# Reading a Helical Interface on a PASTA Domain Protein

## The target and its site

The target is a PASTA domain-containing protein from the bacterial family Geodermatophilaceae, and the sequence used here may be only one domain of it. PASTA domains are best known from bacterial proteins that work at the cell wall.

Target sequence: MQAVGLIPTYLRTIDDLYLEPSRSLDDIYDVAVAPEATAEATAIETFRAQGYRQVGRSQLVTTSASSVDLTNDPAASPSPVLPNVVVTACVDVSQVQAIDQSGTSVVPPDRPRYLVQRLTVVNTNYPDATSWRVSAAPNAQAQSCDG

The binder is a 94-residue helical minibinder.

Starting binder sequence: SLPEKDLKFYLQVAINVIKNAKLEGKPEEERKELFSKAFERLFVAAEELGVEINEEMKKKIFDKIRSQLGNLLSEDELQEAFDVFDKALAEFNS

Predicted starting complex, target first:
């Protein structure tokens, strides 16, 4: 499924932005739209302003589509309704650290190994396969992907 | 810039409203009303984002409209949409 196939690229883009403080935050718009794009760009900006950078990368463990809704009603009120897929992703963050300017980790030592994300992936120009974008990605820490 | 990237999403939504409306055979007044409503939502988004729709931004918007709708609308209908855009923007800013 094209929407599920975006998830690896989305995670890589997020990692790249946290890993490389000089990388343009505009890159988030290759994989996301508002409100997720704005929320993530703000989070990365805050992270960078503290002098932090990421080391290591997240690892995608599982993905599954939990719903598909191809309703395309951009005129809908109060908000547009776009074709969408909800994807549950389990992400292993055990290799991910955040370090300050002195090279010291700022990640709590008891951080759970996994994040479970429920990603809403919309198509902004259906049926164009290149127009899938993450519009929301709430997450929760988890001790396992079995959830 | 990030606000301009956000605005591009709302522009695509406005374009999708026009694509989905199936304007073939519709009366002129109905077409103009649809264009005006679609663009007004874009203007509200631009205001909320703090993005000025100056002549440079307008050219980018019109280029995008032509790119996305040029095979669906006649040249006369495209010009109608651009004229409605200009009128609606002037009214929004007044």
């Amino acid at each position: 499924m094209q929407a599920v196939g975006l998830i690896p690229t989305y995670l890589r883009t997020i990692d790249d932005l946290y890993l490389e403080p000089s990388r343009s935050l505009d890159d988030i718009y290759d994989v996301a739209v508002a409100p997720e794009a704005t929320a993530e760009a703000t989070a990365i900006e805050t992270f960078r302003a503290q002098g932090y950078r990421q080391v290591g990368r997240s690892q995608l463990v599982t993905t599954s589509a939990s719903s598909v809704d191809l309703t395309n009603d951009p005129a809908a009120s109060p908000s547009p309704v776009l074709p969408n897929v909800v994807v549950t992703a389990c992400v292993d963050v055990s290799q991910v650290q955040a370090i300050d300017q002195s090279g010291t980790s700022v990640v709590p030592p008891d951080r759970p190994r996994y994040l479970v994300q429920r990603l809403t992936v919309v198509n902004t120009n259906y049926p164009d396969a290149t127009s899938w974008r993450v519009s929301a990605a709430p997450n929760a820490q988890a001790q396992s992907c079995d959830g | 810039s990030l606000p301009e990237k956000d605005l591009k999403f709302y522009l695509q939504v406005a374009i999708n409203v026009i694509k989905n409306a199936k304007l073939e055979g519709k009366p002129e007044e109905e077409r103009k009303e649809l264009f005006s409503k679609a663009f007004e939502r874009l203007f509200v988004a631009a205001e909320e984002l703090g993005v000025e729709i100056n002549e440079e931004m307008k050219k980018k918007i019109f280029d995008k409209i032509r790119s996305q709708l040029g095979n669906l609308l006649s040249e006369d209908e495209l010009q109608e949409a651009f004229d409605v855009f200009d009128k609606a923007l002037a009214e929004f800013n007044s």

The site has two characters. On one side, target helices present Leu25, Asp26, Tyr29, Thr38 and Ala41, a mixture of greasy, acidic and hydroxyl-bearing groups. On the other, target loops offer Val33 and Ala34, the stretch from Asn72 to Leu82 with its prolines, and the Thr124 to Tyr126 segment.

The binder's first helix lies across both. At the start, its Leu2, Lys5 and Asp6 meet the target helices, Phe9 sits against Val33, Leu82 and Thr124, and Gln12 to Asn20 run along the loops. From the second helix, Arg41 hydrogen-bonds to the target backbone at Pro74 and Ala76.

Every structure here, and every gain, loss or tie, is a computed estimate and not a measurement. Each design is compared with the incumbent, the best design so far, and all changes are made in the binder.

## The loops at Asn125 and Pro74

If threonine were put in place of Gln12 and tyrosine in place of Arg41, binding of this binder to the target would probably be badly compromised. The incumbent stays. In it, Gln12 packs against the target's Asn125, while Arg41 makes its backbone hydrogen bonds at Pro74 and Ala76. The model finds no reliable placement for the new design, so its contacts cannot be read. Tyrosine lacks arginine's positive charge, which may matter, but the two changes cannot be separated.

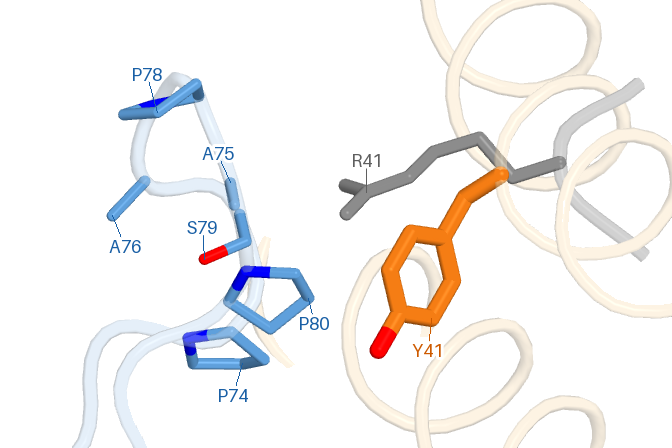
Tyrosine in place of Arg41, near target residues Pro74, Ala76 and Pro80, with the old side chain in gray, the new one in orange and the target's residues in blue. In every panel, a dashed line is a polar contact in that particular model; the description keeps to bonds found in a majority of the models.

So here's the deal with the next design, which puts asparagine in place of Gln12, tyrosine in place of Lys19 and leucine in place of Gln68: it is predicted to bind the target much worse. The incumbent is unchanged. Its Gln12 and Lys19 both meet the target's Asn125, by packing and by a hydrogen bond, and Gln68 only grazes the same residue. Again no dependable pose emerges. Asparagine is shorter than glutamine and may reach less well, though any of the three changes could be responsible.

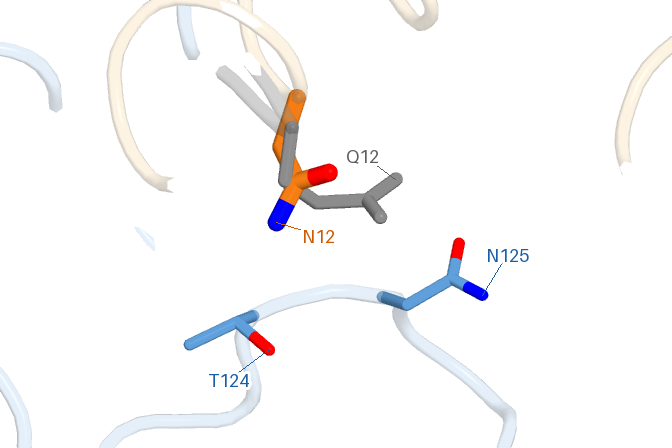
Asparagine in place of Gln12, laid onto the earlier design's pose beside target residues Thr124 and Asn125.

## The middle of helix 1

Tyrosine in place of Phe9, scored against the target: a large predicted loss in affinity. The incumbent keeps its phenylalanine, which packs against the target's Val33, Leu82 and Thr124. Tyrosine is also aromatic and differs only by a hydroxyl group. With no trustworthy pose for this design, the contacts don't explain why so small a change should cost so much.

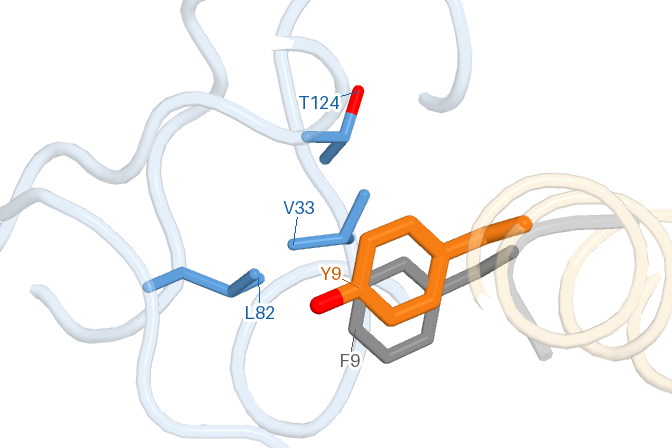
Tyrosine in place of Phe9, near target residues Val33, Leu82 and Thr124.

Predicted binding verdict, glutamine in place of Asn16 in the binder: improved. This design becomes the incumbent, and Gln16 is carried forward. Asn16 packs on the target's Pro74 and hydrogen-bonds to the backbone of Thr124. Gln16 keeps the Pro74 contact, adds packing on Thr124 and hydrogen-bonds to Asn125. Neighboring Gln12 takes up a hydrogen bond to the Thr124 backbone and gives up its packing on Asn125. The likely benefit is length: glutamine keeps the same amide group on a longer side chain.

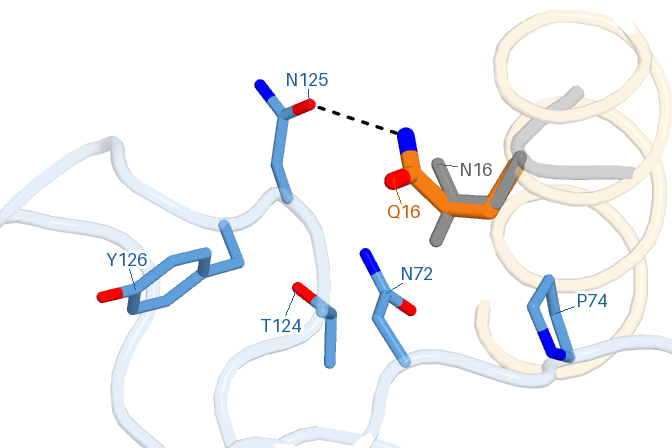
Glutamine in place of Asn16, near target residues Pro74, Thr124 and Asn125.

## The end facing Tyr29

Predicted affinity class for isoleucine in place of Asp6: severely compromised. The incumbent, with Gln16, stands. Its Asp6 hydrogen-bonds to the target's Tyr29 and Thr38 and packs on Tyr29. Isoleucine keeps only the packing. Elsewhere, Lys5 gains a salt bridge with the target's Asp30, but Leu2 loses Leu25 and Lys19 loses its hydrogen bond to Asn125. A plausible reason is that isoleucine's nonpolar side chain cannot replace the lost hydrogen bonds.

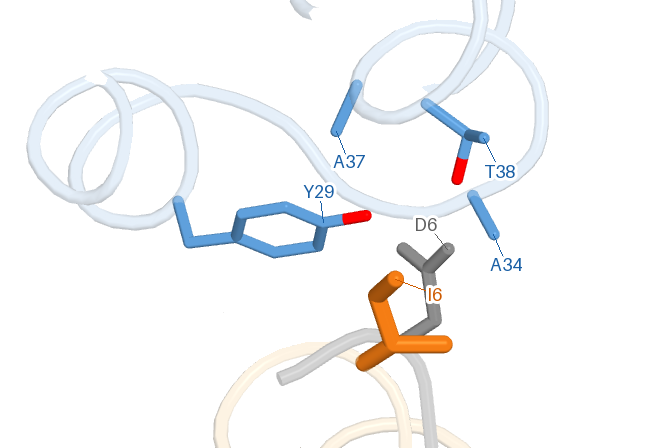
Isoleucine in place of Asp6, near target residues Tyr29, Ala34 and Thr38.

The predicted effect on binding of arginine in place of Lys5 together with glutamine in place of Arg41, judged against the incumbent, is a reduction. Neither change is kept. Arg5 holds Lys5's packing on the target's Asp26 and Tyr29 and adds a salt bridge with Asp26. Gln41 keeps the hydrogen bond to the Pro74 backbone but loses the one at Ala76. Binder Tyr10 gains packing on Ala34, while Leu2 loses Leu25. The loss at Ala76 may outweigh the new salt bridge, but the pair cannot be untangled.

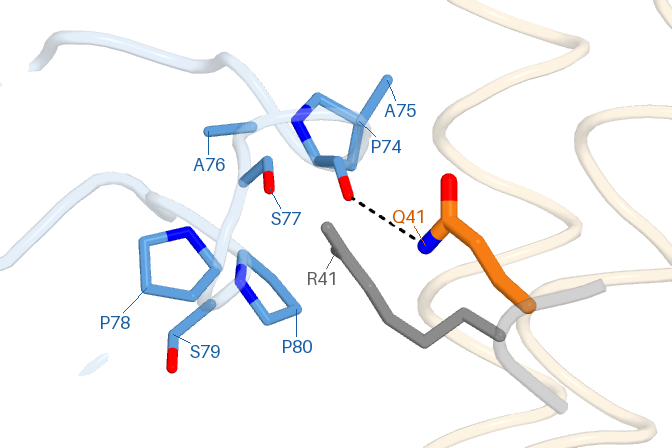
Glutamine in place of Arg41, near target residues Pro74, Ala76 and Pro80.

## Thr124 and the proline loop

If aspartate were put in place of Gln12, binding of this binder to the target would probably be compromised. The incumbent keeps Gln12, which now packs on the target's Thr124 and hydrogen-bonds to its backbone. Aspartate leaves little more than a marginal contact there. Its shorter side chain is the simplest explanation, and its negative charge is a further difference.

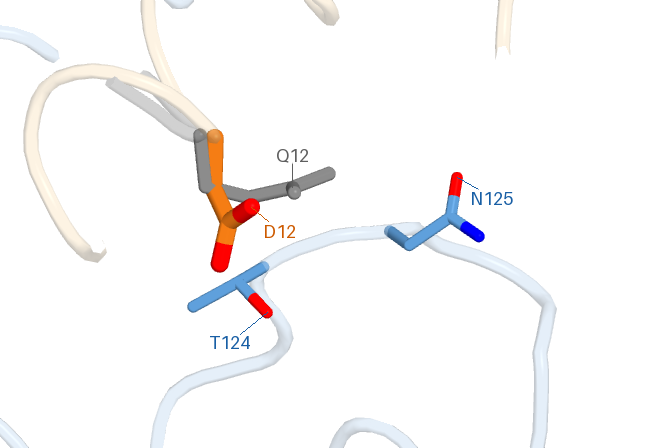
Aspartate in place of Gln12, near target residues Thr124 and Asn125.

So here's the deal with alanine in place of Val13 combined with phenylalanine in place of Arg41: the design is predicted to bind the target much worse. The incumbent remains. Its Val13 packs on the target's Pro74 and Pro80, and Arg41 hydrogen-bonds to the backbone at Pro74 and Ala76. The model cannot settle on a pose for the new design. Alanine offers less surface to the prolines and phenylalanine's side chain cannot hydrogen-bond as arginine's does, so either change could contribute.

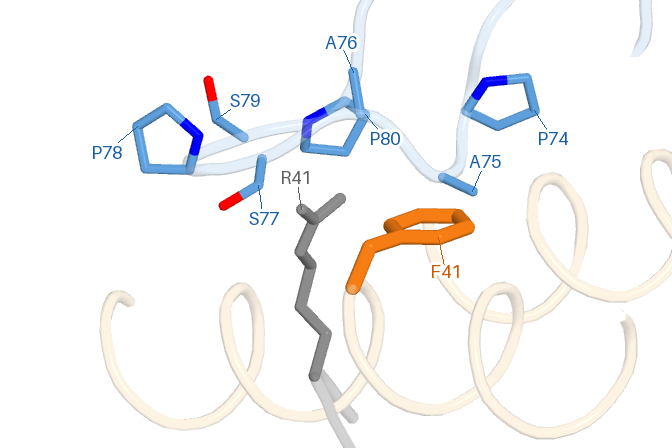
Phenylalanine in place of Arg41, near target residues Pro74, Ala76 and Pro80.

## From the start of helix 1 to its middle

Tyrosine in place of Leu2 with asparagine in place of Asp6, scored against the target: a predicted loss in affinity. The incumbent stays as it was. Its Leu2 packs on the target's Leu25 and Tyr29. Tyr2 gives up Leu25, packs on Tyr29 and Ala41, and forms a hydrogen bond from its own backbone to Asp26. Asn6 shows the same contacts as Asp6, with hydrogen bonds to Tyr29 and Thr38. It does lack aspartate's negative charge, which may count, but the contacts don't settle which change hurts.

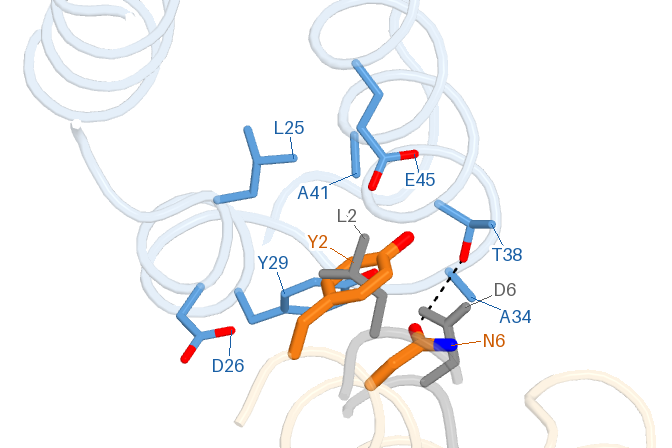
Tyrosine in place of Leu2 and asparagine in place of Asp6, near target residues Leu25, Asp26, Tyr29 and Thr38.

Predicted binding verdict, isoleucine in place of Val17 in the binder: steady. With no gain to justify a switch, the incumbent keeps Val17. Both side chains pack on the target's Pro74 and Ala75. They are similar, branched and nonpolar, which probably explains the tie.

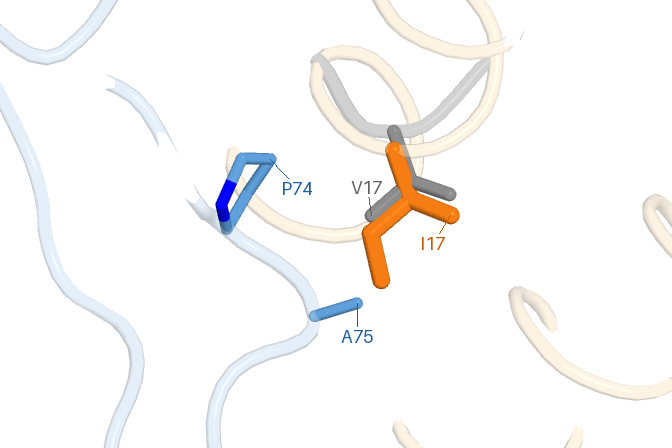
Isoleucine in place of Val17, near target residues Pro74 and Ala75.

Predicted affinity class for glutamate in place of Lys8: improved. Glu8 joins Gln16 in the new incumbent. Neither Lys8 nor Glu8 has a lasting contact with the target. The one recorded difference is that Asp6 now also packs on the target's Thr38. The change reverses a charge, but the contacts don't explain the gain.

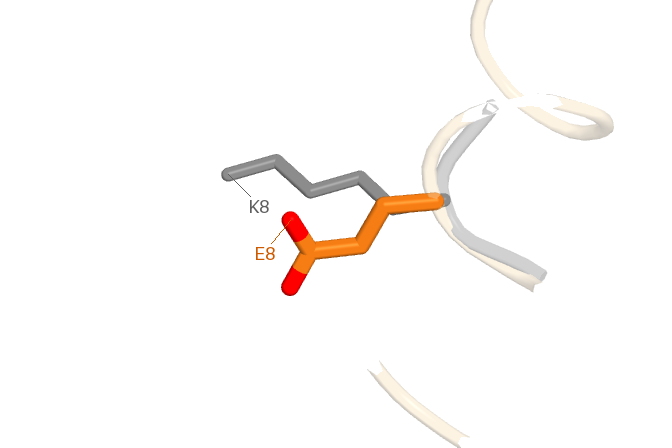
Glutamate in place of Lys8, with no target residue close enough to be drawn.

## Lys5, Asp6 and the second helix

The predicted effect on binding of isoleucine in place of Lys5, leucine in place of Arg41 and leucine in place of Gln68, judged against the incumbent, is a large reduction. The incumbent is retained. Its Lys5 packs on the target's Asp26 and Tyr29. Arg41 packs on Ser79 and Pro80 as well as hydrogen-bonding to the backbone at Pro74 and Ala76, and Gln68 has only a glancing contact with Asn125. No confident placement is found for the new design. All three replacements are nonpolar, and two remove a positive charge, a likely handicap that cannot be pinned on one position.

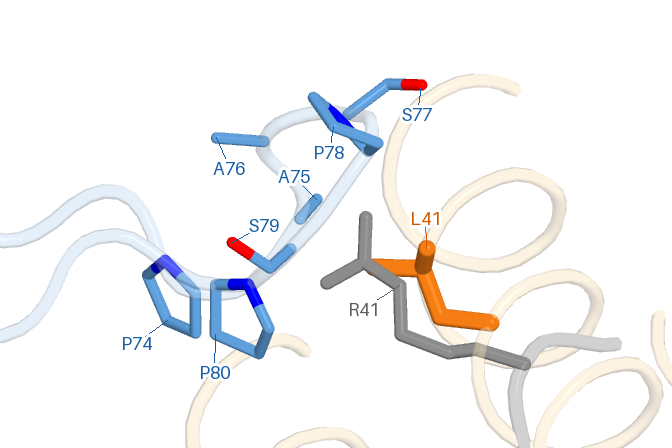
Leucine in place of Arg41, near target residues Pro74, Ala76, Ser79 and Pro80.

If methionine were put in place of Leu2, leucine in place of Asp6 and tryptophan in place of Arg41, binding of this binder to the target would probably be badly compromised. The incumbent is untouched. Its Leu2 packs on the target's Leu25 and Ala41, with a backbone hydrogen bond to Tyr29. Asp6 hydrogen-bonds to Tyr29 and Thr38, and Arg41 holds the proline loop. The new design has no pose firm enough to interpret. Leucine at position 6 cannot make aspartate's side-chain hydrogen bonds, one likely contributor among three changes.

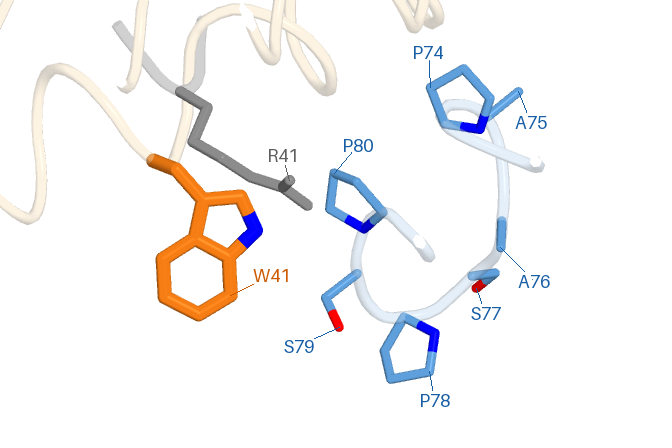
Tryptophan in place of Arg41, near target residues Pro74, Ala76, Ser79 and Pro80.

## Val33, Asp26 and their neighbors

So here's the deal with threonine in place of Phe9: the design is predicted to bind the target worse. The incumbent keeps Phe9. Where phenylalanine packs on the target's Val33, Leu82 and Thr124, threonine reaches only Val33. Gln12 turns from the Thr124 backbone to Asn125, Leu2 loses its backbone hydrogen bond to Tyr29, and Asp6 loses its packing on Thr38. Threonine's small size probably leaves the site underfilled.

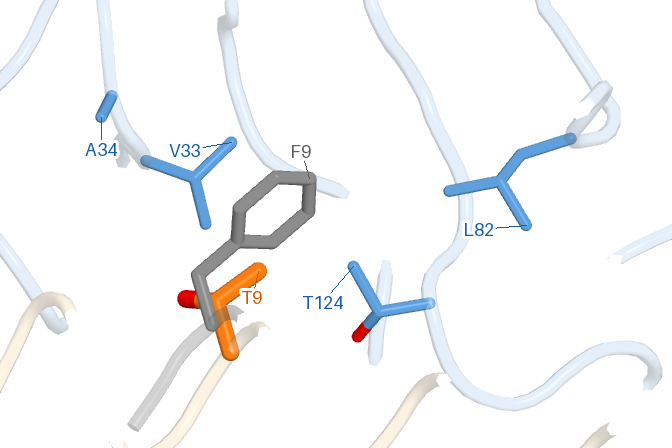
Threonine in place of Phe9, near target residues Val33, Leu82 and Thr124.

Tyrosine in place of Lys5, scored against the target: a predicted loss in affinity. The incumbent keeps Lys5. Both side chains pack on the target's Asp26 and Tyr29, so the listed contacts don't explain the result. Losing a positive charge beside acidic Asp26 is a possible reason.

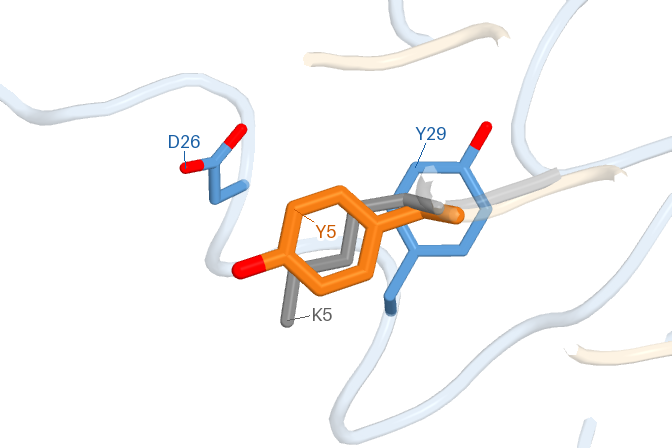
Tyrosine in place of Lys5, near target residues Asp26 and Tyr29.

Predicted binding verdict, asparagine in place of Phe9 and phenylalanine in place of Arg41 in the binder: much worsened. The incumbent holds. It loses an aromatic group facing the target's Val33, Leu82 and Thr124, and an arginine at the proline loop. No reliable pose is available. Asparagine is smaller and more polar than phenylalanine, a poor match for Val33 and Leu82, but the change at Arg41 may be just as costly.

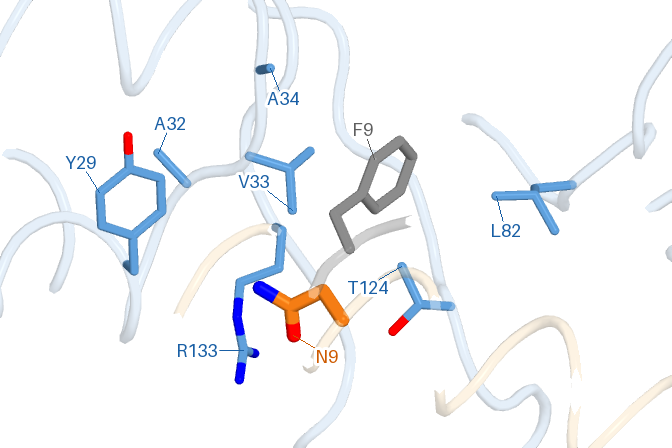
Asparagine in place of Phe9, near target residues Val33, Leu82 and Thr124.

## Along the face of helix 1

Predicted affinity class for glutamate in place of Asp6 with tyrosine in place of Phe9: improved. Both changes enter the incumbent, alongside Gln16 and Glu8. Glu6 keeps the hydrogen bonds to the target's Tyr29 and Thr38, and its packing moves from Thr38 to Ala34 while staying on Tyr29. Tyr9 packs on Val33 and Thr124 but loses Leu82. At the helix start, the backbones of Ser1 and Leu2 now hydrogen-bond to Asp26, and Leu2 packs on Tyr29 while losing its backbone bond there. Tyrosine at position 9 fared very poorly alone in the starting design. Glutamate's extra length may help accommodate it, but the other changes since then could also matter.

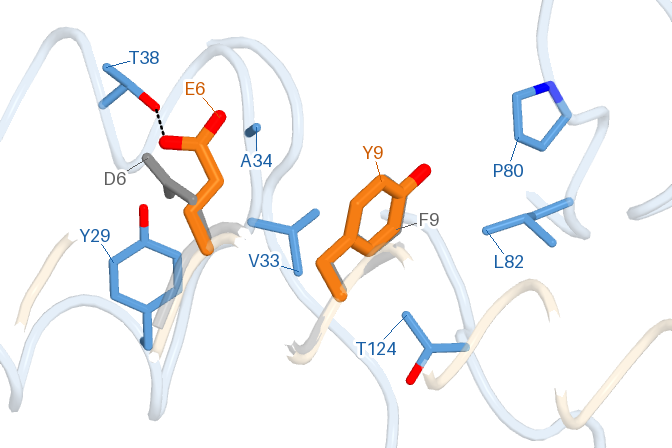
Glutamate in place of Asp6 and tyrosine in place of Phe9, near target residues Tyr29, Val33, Thr38 and Thr124.

The predicted effect on binding of leucine in place of Val13, leucine in place of Asn20 and tyrosine in place of Phe35, judged against the incumbent, is an improvement. All three are carried forward. Leu13 trades the target's Pro74 for Leu82 and keeps Pro80. Leu20 keeps Pro74 and adds Asn72. Position 35 has no steady target contact before or after. There are costs: Glu6 loses Ala34, and Arg41 loses its hydrogen bond at Ala76 and its packing on Pro80. The larger nonpolar side chain at position 13 probably suits Pro80 and Leu82, but the three contributions remain unseparated.

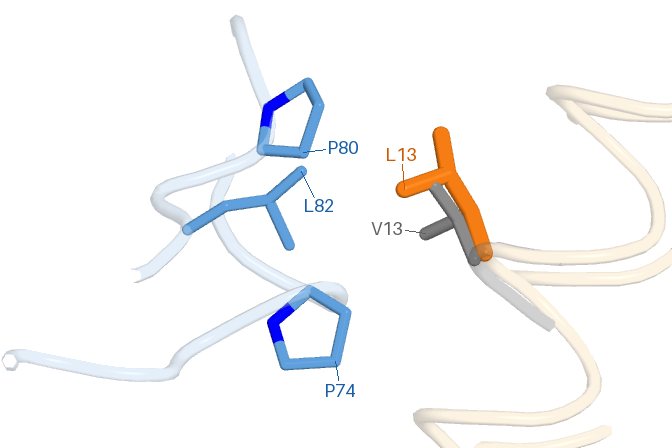
Leucine in place of Val13, near target residues Pro74, Pro80 and Leu82.

## The final design

This last incumbent is the overall best, with a large predicted improvement over the start and a confidently modelled interface. It carries Glu6, Glu8, Tyr9, Leu13, Gln16, Leu20 and Tyr35.

Final binder sequence: SLPEKELEYYLQLAIQVIKLAKLEGKPEEERKELYSKAFERLFVAAEELGVEINEEMKKKIFDKIRSQLGNLLSEDELQEAFDVFDKALAEFNS

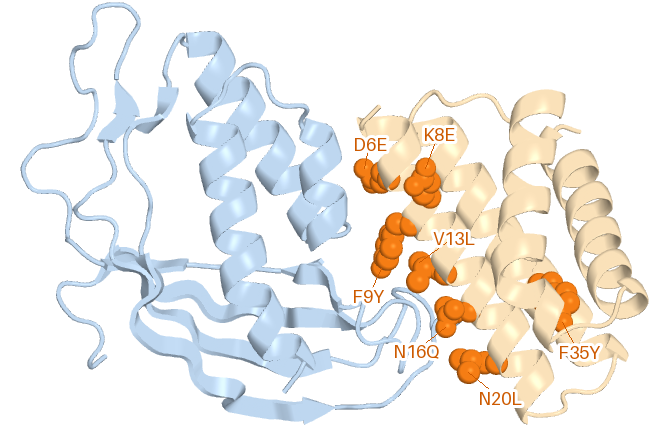
The whole final complex, with the target in pale blue, the binder in pale orange and the side chains that differ from the start as orange spheres.

## What this target wants from a binder

The predictions favor a first helix whose character changes along its length. Near the target's Leu25, Asp26 and Tyr29, they favor leucine at position 2 and lysine at position 5. Tyrosine at position 5 lowers the prediction by itself; the evidence at position 2 is weaker, because its replacements always came with others. Position 6 favors an acidic side chain that hydrogen-bonds to the target's Thr38. Isoleucine there is costly alone, while glutamate's benefit is known only alongside Tyr9.

Position 9 favors an aromatic side chain against Val33 and Thr124, but whether tyrosine works seems to depend on the rest of the binder. Threonine is too small a substitute. Glutamine suits positions 12 and 16, where it reaches Thr124 and Asn125; shortening it to aspartate at 12 hurts, and lengthening asparagine to glutamine at 16 helps.

Along the proline loop, the predictions favor nonpolar side chains: leucine at 13 and 20, with credit shared, and valine or isoleucine about equally at 17. Arginine at 41 is worth keeping for its hydrogen bond to the Pro74 backbone. Every design that replaces it scores worse, though always with another change. Glutamate at position 8 is a reminder that a residue without a steady target contact can still shift the prediction, for reasons the contacts leave open.